Biochemist: The target is an antibiotic biosynthesis monooxygenase family protein from an unclassified Frankia: MLAVMRLRVPVGEAEAFRERAERVLAALAGERGYRWARLGRAVDDSGLWVITSEWDGAGAWRRAVSAFAVRLELTPLMVYAVDEPGAFEVLLAHDGVAGAVRRASDLA

The starting nanobody, numbered sequentially along its chain, is: QVQLVESGGALVQPGGSLRLSCAASGFTFLDSLVRWYRQAPGKEREWVAAIVSDVSFTTYEDSVKGRFTISRDDARNTVYLQMNSLKPEDTAVYYCAAQKLSFEPESNHFFSKKHWGQGTQVTVSS

The predicted pose of the binder on its target:
Amino acid sequence: MLAVMRLRVPVGEAEAFRERAERVLAALAGERGYRWARLGRAVDDSGLWVITSEWDGAGAWRRAVSAFAVRLELTPLMVYAVDEPGAFEVLLAHDGVAGAVRRASDLA
Amino acid sequence: QVQLVESGGALVQPGGSLRLSCAASGFTFLDSLVRWYRQAPGKEREWVAAIVSDVSFTTYEDSVKGRFTISRDDARNTVYLQMNSLKPEDTAVYYCAAQKLSFEPESNHFFSKKHWGQGTQVTVSS
């Protein structure tokens, strides 16, 4: 499962946002089924950020965002969140070293 | 039935102040994200201010920072926008919108359905 959260952050709030986003990533990393996470910023829009992560499945992602440690850090960031769909199945993954891996759909 | 009702819009001179209210029925602002938007004639609706959860987590669009303050009164189930040092470019219809935070397993969104108010007109003119 690939999770994508888009955030609109005013320029003057970027430092405080980054500090909390780092704590969100650390909290996500403590959850079962975690693979990796990234914090990014749009190259052509300094106010647009993304938090993206990969999980062993939709269940793992949904349990992770429901965990108290994650919600404690994540809830304040929701003031910035863009209301867009943010959960995607990973149907194909390509690692630069390991190559392409197809994955079965988890959806019922 | 969810209903959000904005009030407090008026005609004011540049430099003036207004306080907008957004009162809810059928919806509680507890555990919710509330945003004020504004829309000037012929323009896209734009985000102005936001408050999340039960306190303190607020943010503002850069052009209103330091002049506008969003707050909430949970006892009255009402969100406010205090607007100071008003400018002609603040002329718009102001809307409140509210959503519950959603972390439910079956949802692909972080938010419930967005509820909108009807809007209140703010006009800043000499």

Every structure here is a computed model, and every binding outcome is a prediction rather than a measurement.

The binder's Ala50 grazes target Val79, and its His109 rests on target Pro85. Is it weaker or stronger with A50Y+H109I?

Structural biologist: Much weaker, by prediction. No reliable binding pose emerges, so contacts cannot tell us which mutation is responsible.

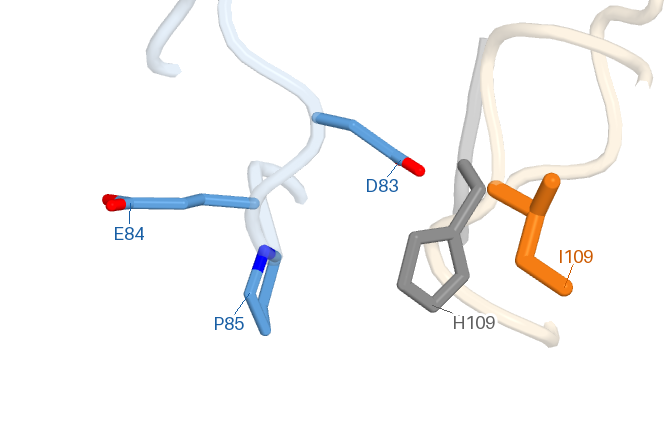
H109I near target Asp83, Glu84 and Pro85, with the old side chain gray, the new one orange and target residues blue. These views use one predicted model apiece and draw its polar contacts as dashes; a bond that most other predictions lack is treated as absent in the text.

Biochemist: Binder Arg35 hydrogen-bonds to the target's Ala81 backbone, while target Arg62 is brushed by binder Glu106 and hydrogen-bonded by Asn108. Should we expect R35N+E106Y+N108K to improve binding?

Structural biologist: No, expect a decline. Tyr106 meets target Ala58, Asp106 and Leu107, and Lys108 makes a backbone hydrogen bond with target Gly86, but Asn35 has no lasting contact. The lost hydrogen bonds may outweigh the gains.

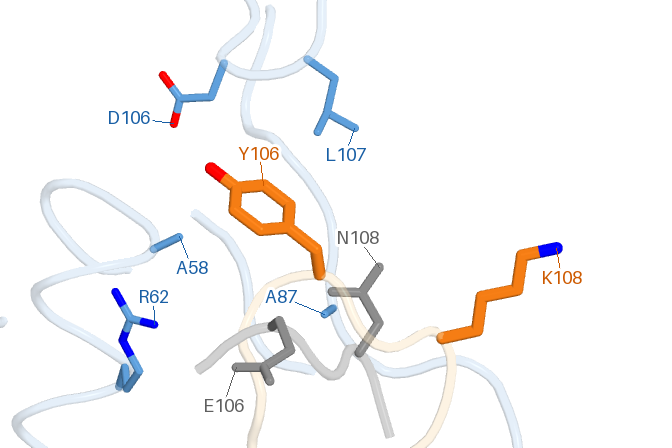
N108K and E106Y with target Ala58, Arg62, Ala87, Asp106 and Leu107.

Biochemist: Binder Phe57 lies against target Pro76, while Gln99 and Asn108 hydrogen-bond to target Asp83 and Arg62, respectively. F57I+Q99N+N108D: keep or toss?

Structural biologist: Toss; predicted binding worsens. Ile57 adds target Val79, but neither Asn99 nor Asp108 keeps its hydrogen bond, which may explain the decline.

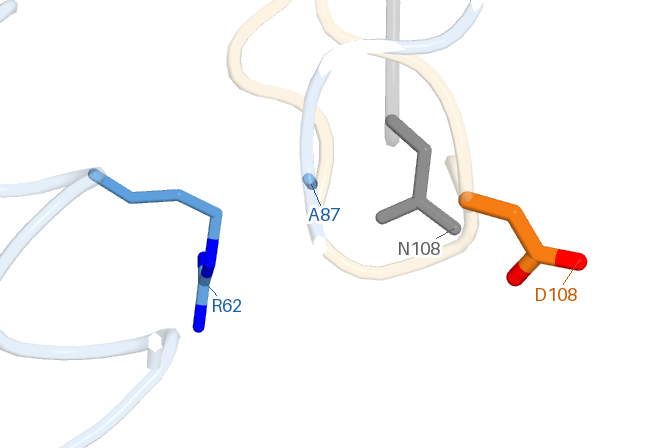
N108D beside target Arg62 and Ala87.

Biochemist: In the starting binder, Asp54 has no stable contact, Phe57 touches target Pro76, and Glu104's backbone bonds to target Arg62. Weaker or stronger with D54S+F57M+E104N?

Structural biologist: Stronger in the models, making this the best design so far. Met57 spans target Pro76, Val79 and Tyr80, Ser54 skims target Thr75, and Asn104 has no steady partner. Binder Val52 and Val55 also gain contacts. Flexible methionine may help CDR2 settle against this largely nonpolar helix, though no mutation is isolated.

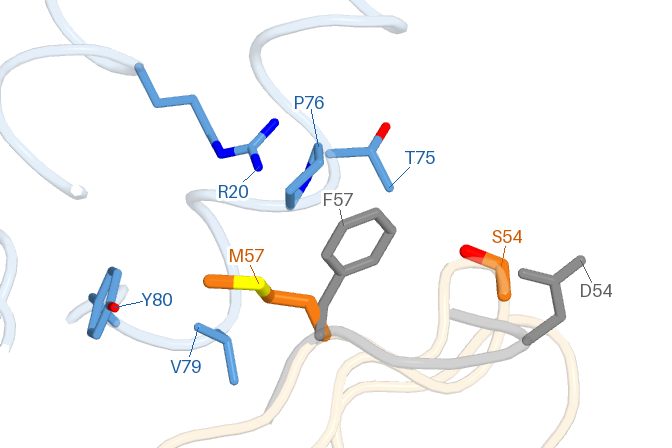
F57M and D54S with target Thr75, Pro76, Val79 and Tyr80.

Biochemist: In that design, Pro105 touches target Arg62 and Ser66. Phe110 sits among target Met5, Trp61, Val65 and Met78, and Phe111 against target Met78, Ala81 and Asp83. Would P105E+F110L+F111L improve it?

Structural biologist: Yes, improvement is expected, and all three carry forward. Glu105 retains a backbone bond to target Arg62 and meets target Arg63. Leu110 keeps the same partners, Leu111 loses target Ala81, and binder Asn108 gains a backbone bond to target Trp61. The leucines may fit more easily, and glutamate may suit the neighboring arginines.

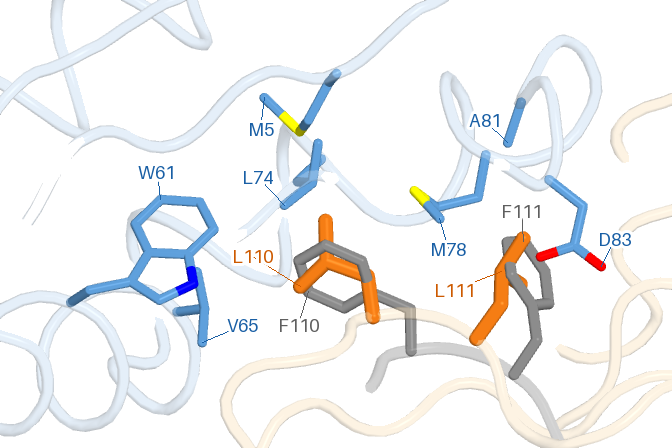
F110L and F111L with target Met5, Trp61, Val65, Met78, Ala81 and Asp83.

Biochemist: Binder Phe103 now contacts target Arg71, Leu74, Thr75 and Met78. Glu106 grazes target Arg62, and Asn108 bonds to target Trp61 and Arg62. Keep or toss F103L+E106R+N108V?

Structural biologist: Either; predicted binding is about level, so the best design so far stands. Leu103 loses target Leu74 and Met78. Val108 gives up the Arg62 hydrogen bond but adds target Met1, Ala58 and Ala87. Gains and losses may both be modest.

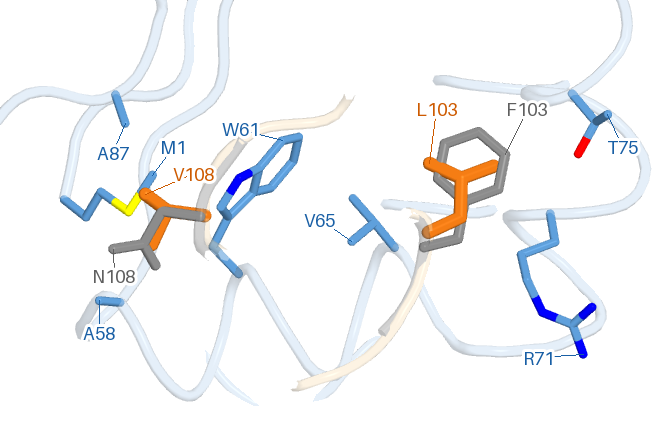
N108V and F103L with target Met1, Ala58, Trp61, Arg71, Thr75 and Ala87.

Biochemist: Binder Gln99 bonds to target Asp83, Phe103 lies along the target's Leu74 helix, and Glu105 meets target Arg62 and Arg63. Weaker or stronger with Q99N+F103L+E105P?

Structural biologist: Neither, as modelled. Leu103 loses target Met78 and Pro105 loses target Arg63, but the bonds to target Asp83 and Arg62 survive, which may be enough.

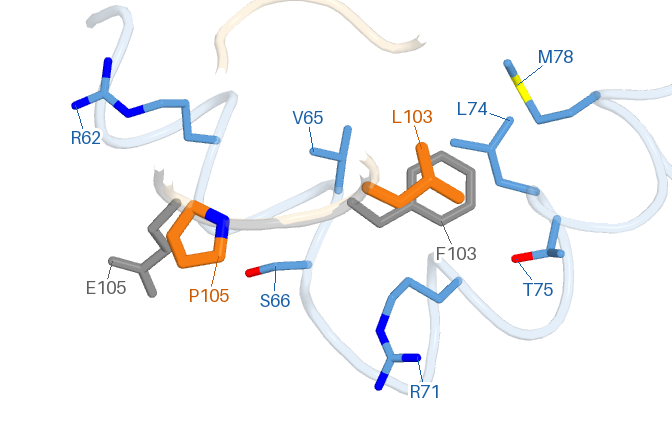
F103L and E105P with target Arg62, Ser66, Arg71, Leu74 and Met78.

Biochemist: What about just F103L+E106R, replacing that helix-facing ring and the glutamate brushing target Arg62? Should the binder improve?

Structural biologist: No, expect no meaningful change. Leu103 holds target Arg71, Leu74 and Thr75 and adds a backbone bond with target Ser66, perhaps offsetting the contacts binder Glu105 loses. Arg106 hardly touches the target, so its reversed charge probably matters little.

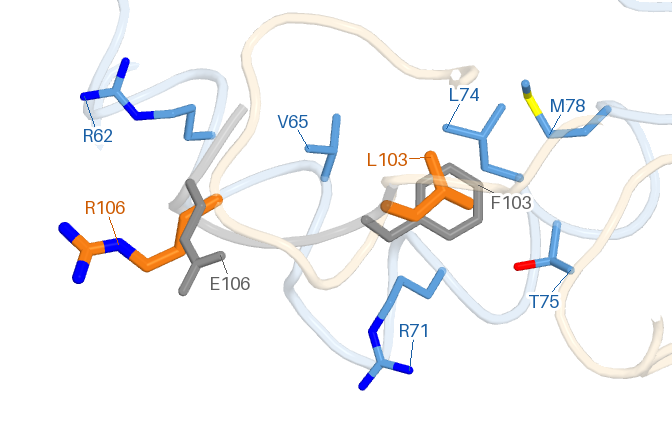
F103L and E106R with target Arg62, Arg71, Leu74 and Thr75.

Biochemist: Q99N+F103L+N108T changes the same ring, plus the binder's hydrogen-bonding partners for target Asp83 and Arg62. Keep or toss?

Structural biologist: Either, since predicted binding hardly moves; it isn't carried forward. Asn99 still bonds to target Asp83, Leu103 touches target Arg71 and Thr75, and Thr108 nestles against target Ala58, Trp61 and Arg62. These fairly conservative replacements seem to preserve enough contact.

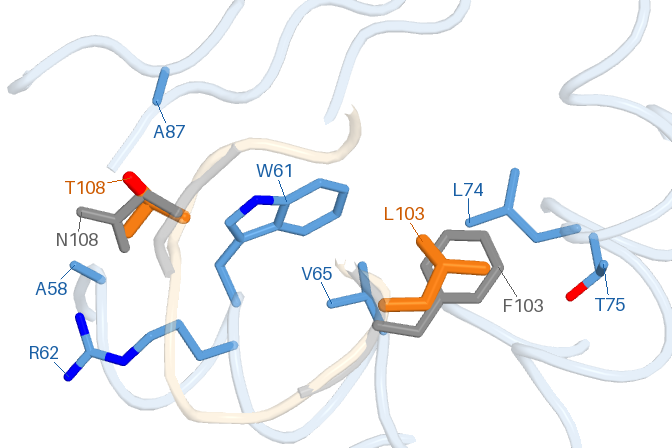
F103L and N108T with target Ala58, Trp61, Arg62, Leu74 and Thr75.

Biochemist: Binder Leu33 touches target Val79, Arg35 bonds to the target backbone at Val79 and Ala81, and Leu110 occupies the site around target Trp61. Weaker or stronger with L33I+R35V+L110W?

Structural biologist: Far weaker, the prediction says. Ile33 and Trp110 still find nonpolar partners, but Val35 makes no lasting contact, and binder Lys65 loses its salt bridge to target Glu13. Valine cannot replace arginine's hydrogen bonds, and bulky tryptophan may displace binder Phe103, which loses target Leu74 and Thr75.

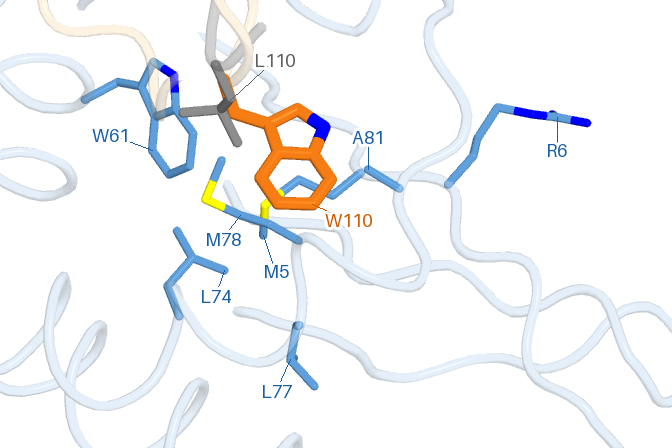
L110W among target Met5, Trp61, Leu74, Met78 and Ala81.

Biochemist: Binder Thr59 hydrogen-bonds to target Glu13 and touches target Val79 and Tyr80. Gln99 bonds to target Asp83, and Glu105 meets target Arg62 and Arg63. Should T59Y+Q99K+E105Q help?

Structural biologist: No, expect weaker binding, even though Lys99 forms a salt bridge with target Asp83 and Gln105 bonds to target Ser66. Tyr59 reaches target Pro10 but loses the Glu13 bond, possibly a greater cost.

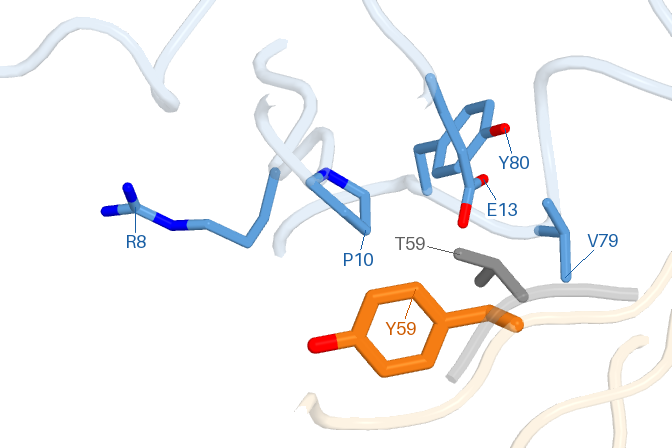
T59Y with target Pro10, Glu13, Val79 and Tyr80.

Biochemist: Binder Arg35 holds the target backbone, Thr59 bonds to target Glu13, and Phe103 leans on the target's Leu74 helix. R35F+T59E+F103L: keep or toss?

Structural biologist: Toss; predicted binding falls sharply, with no dependable pose to inspect. F103L is tolerated elsewhere, so suspicion falls on the other two. A phenyl ring cannot donate arginine's hydrogen bonds, and Glu59 could repel target Glu13.

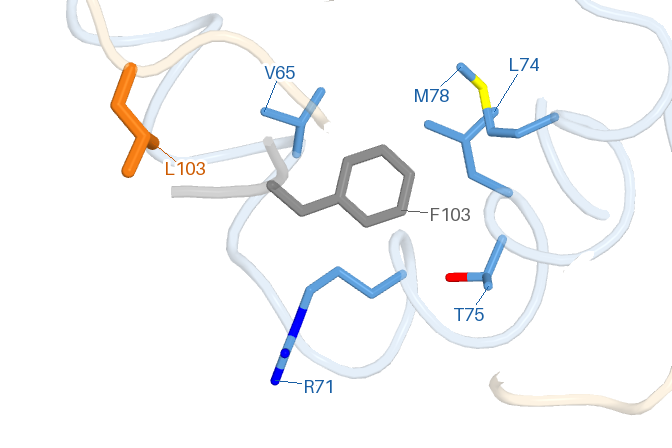
F103L, with the variant overlaid on the earlier design's pose, near target Arg71, Leu74, Thr75 and Met78.

Biochemist: Binder Ser107 and Lys114 only skim target Arg62 and Asp83, respectively, while Thr59 has its bond to target Glu13. Weaker or stronger with T59Y+S107Q+K114N?

Structural biologist: Weaker, as computed. Asn114 bonds to target Asp83 and Gln107 stays peripheral, but Tyr59 again loses Glu13. Binder Leu33, Val52 and Met57 also shed contacts, suggesting that tyrosine is too large here.

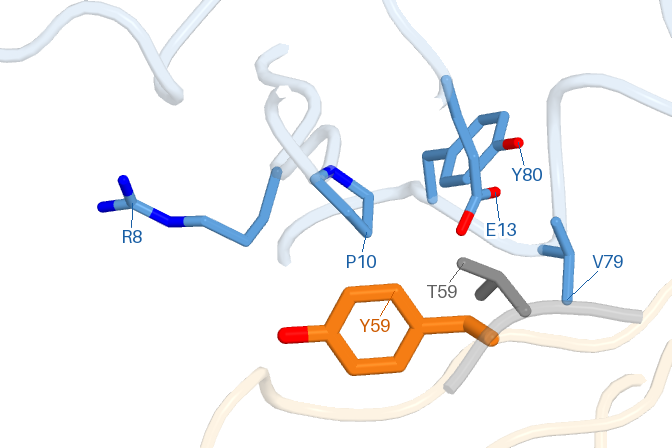
T59Y with target Arg8, Pro10, Glu13 and Tyr80.

Biochemist: Binder Ser53 has no consistent contact, and Asn108 bonds to target Trp61 and Arg62. If we introduced S53V+N108V, should binding improve?

Structural biologist: Yes, a gain is predicted, and this becomes the best design so far. Val108 keeps the backbone bond to target Trp61 and fits among target Met1, Ala58, Trp61, Arg62 and Ala87. That nonpolar packing may help, yet N108V brings no clear gain alongside F103L+E106R. Val53 could therefore contribute, though it has no steady target contact to show how.

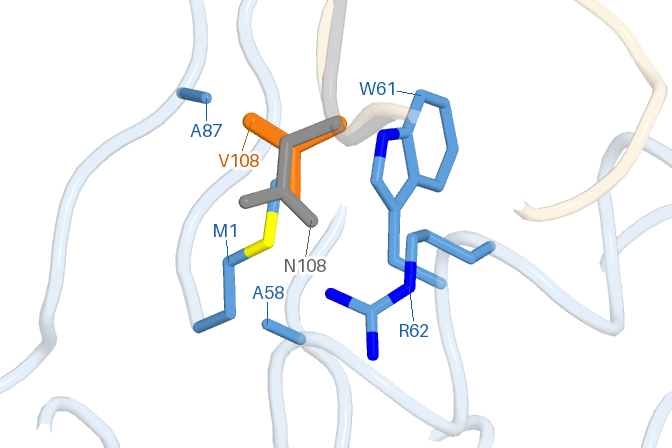
N108V among target Met1, Ala58, Trp61, Arg62 and Ala87.

Biochemist: Binder Met57 covers target Pro76, Val79 and Tyr80, Leu101 touches target Met78, and Asn104 grazes target Ser66. Keep or toss M57P+L101I+N104S?

Structural biologist: Toss; modelled binding worsens. Ile101 keeps its partner and Ser104 stays marginal, but Pro57 reaches only target Pro76. Proline's short reach and rigid backbone are plausible causes.

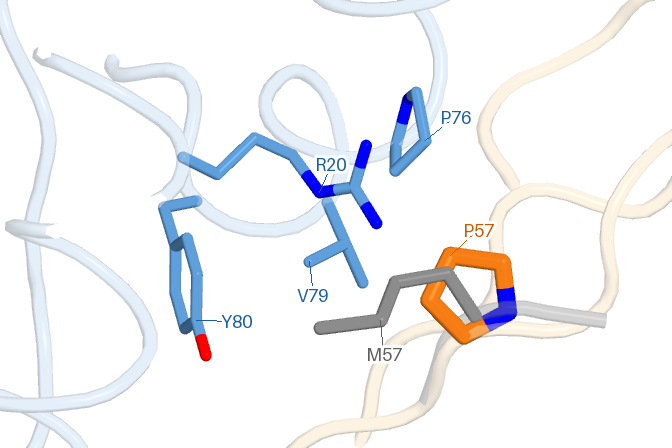
M57P with target Pro76, Val79 and Tyr80.

Biochemist: Binder Thr59 bonds to target Glu13, Glu105 meets the target's arginine pair, and Leu110 contacts target Met5, Trp61, Val65 and Met78. Weaker or stronger with T59P+E105N+L110V?

Structural biologist: Much weaker in the prediction. Asn105 keeps both arginines, but Pro59 loses the hydrogen bond and Val110 retains only target Met78. A missing polar anchor and an underfilled hydrophobic site probably combine.

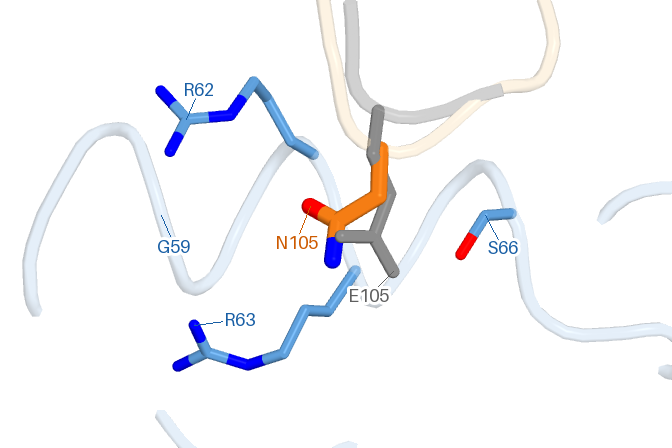
E105N with target Gly59, Arg62, Arg63 and Ser66.

Biochemist: T59R+F103V+L111N replaces the threonine bonded to target Glu13, the ring on the target's Leu74 helix, and a leucine touching target Met78. Should we expect improvement?

Structural biologist: No, expect a steep decline. Arg59 forms no salt bridge with target Glu13 despite its charge, Val103 shifts to target Arg62 and Val65, and Asn111 makes only glancing contacts. Binder Leu110 also loses target Trp61, so disrupted hydrophobic packing may share the blame.

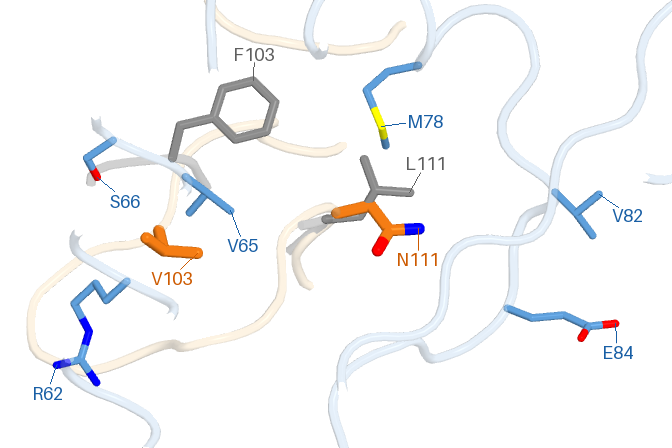
F103V and L111N, with the old binder overlaid on the new pose, near target Arg62, Val65, Met78, Val82 and Glu84.

Biochemist: Which design comes out best overall?

Structural biologist: The one carrying S53V+D54S+F57M+E104N+P105E+N108V+F110L+F111L. It is predicted to bind far better than the starting nanobody, with a confidently modelled interface.

Its sequence is: QVQLVESGGALVQPGGSLRLSCAASGFTFLDSLVRWYRQAPGKEREWVAAIVVSVSMTTYEDSVKGRFTISRDDARNTVYLQMNSLKPEDTAVYYCAAQKLSFNEESVHLLSKKHWGQGTQVTVSS

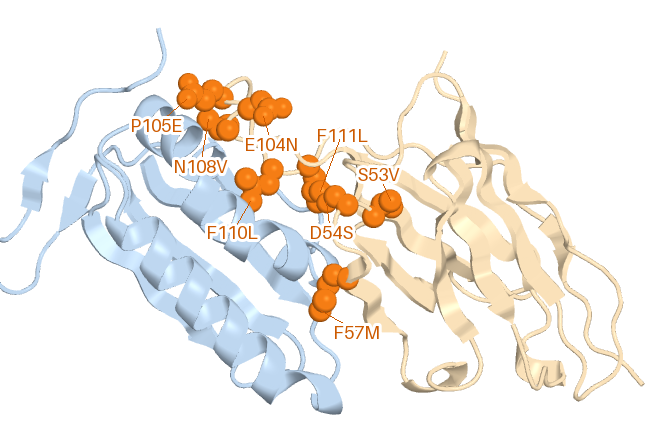
The final complex, with the target pale blue, the binder pale orange and side chains that differ from the start as orange spheres.

Biochemist: What does this target want from a binder?

Structural biologist: The predictions favor well-fitted nonpolar side chains. Binder Leu33, Val52, Val55 and Met57 cover the target helix from Thr75 to Tyr80, while binder Leu101, Phe103 and Leu111 gather around target Met78. Leucine also serves at 103. Binder Val108 and Leu110 suit the surface around target Trp61.

They also favor keeping the polar anchors: binder Arg35 on the target's Ala81 backbone, Thr59 and Lys65 at target Glu13, and an amide at binder position 99 for target Asp83. Binder positions 105 and 106 appear more forgiving.

Because the mutations come in groups, individual blame remains an inference. Still, the predictions argue against replacing binder Arg35 or Thr59, and against proline at 57, tryptophan or valine at 110, and the pair A50Y+H109I.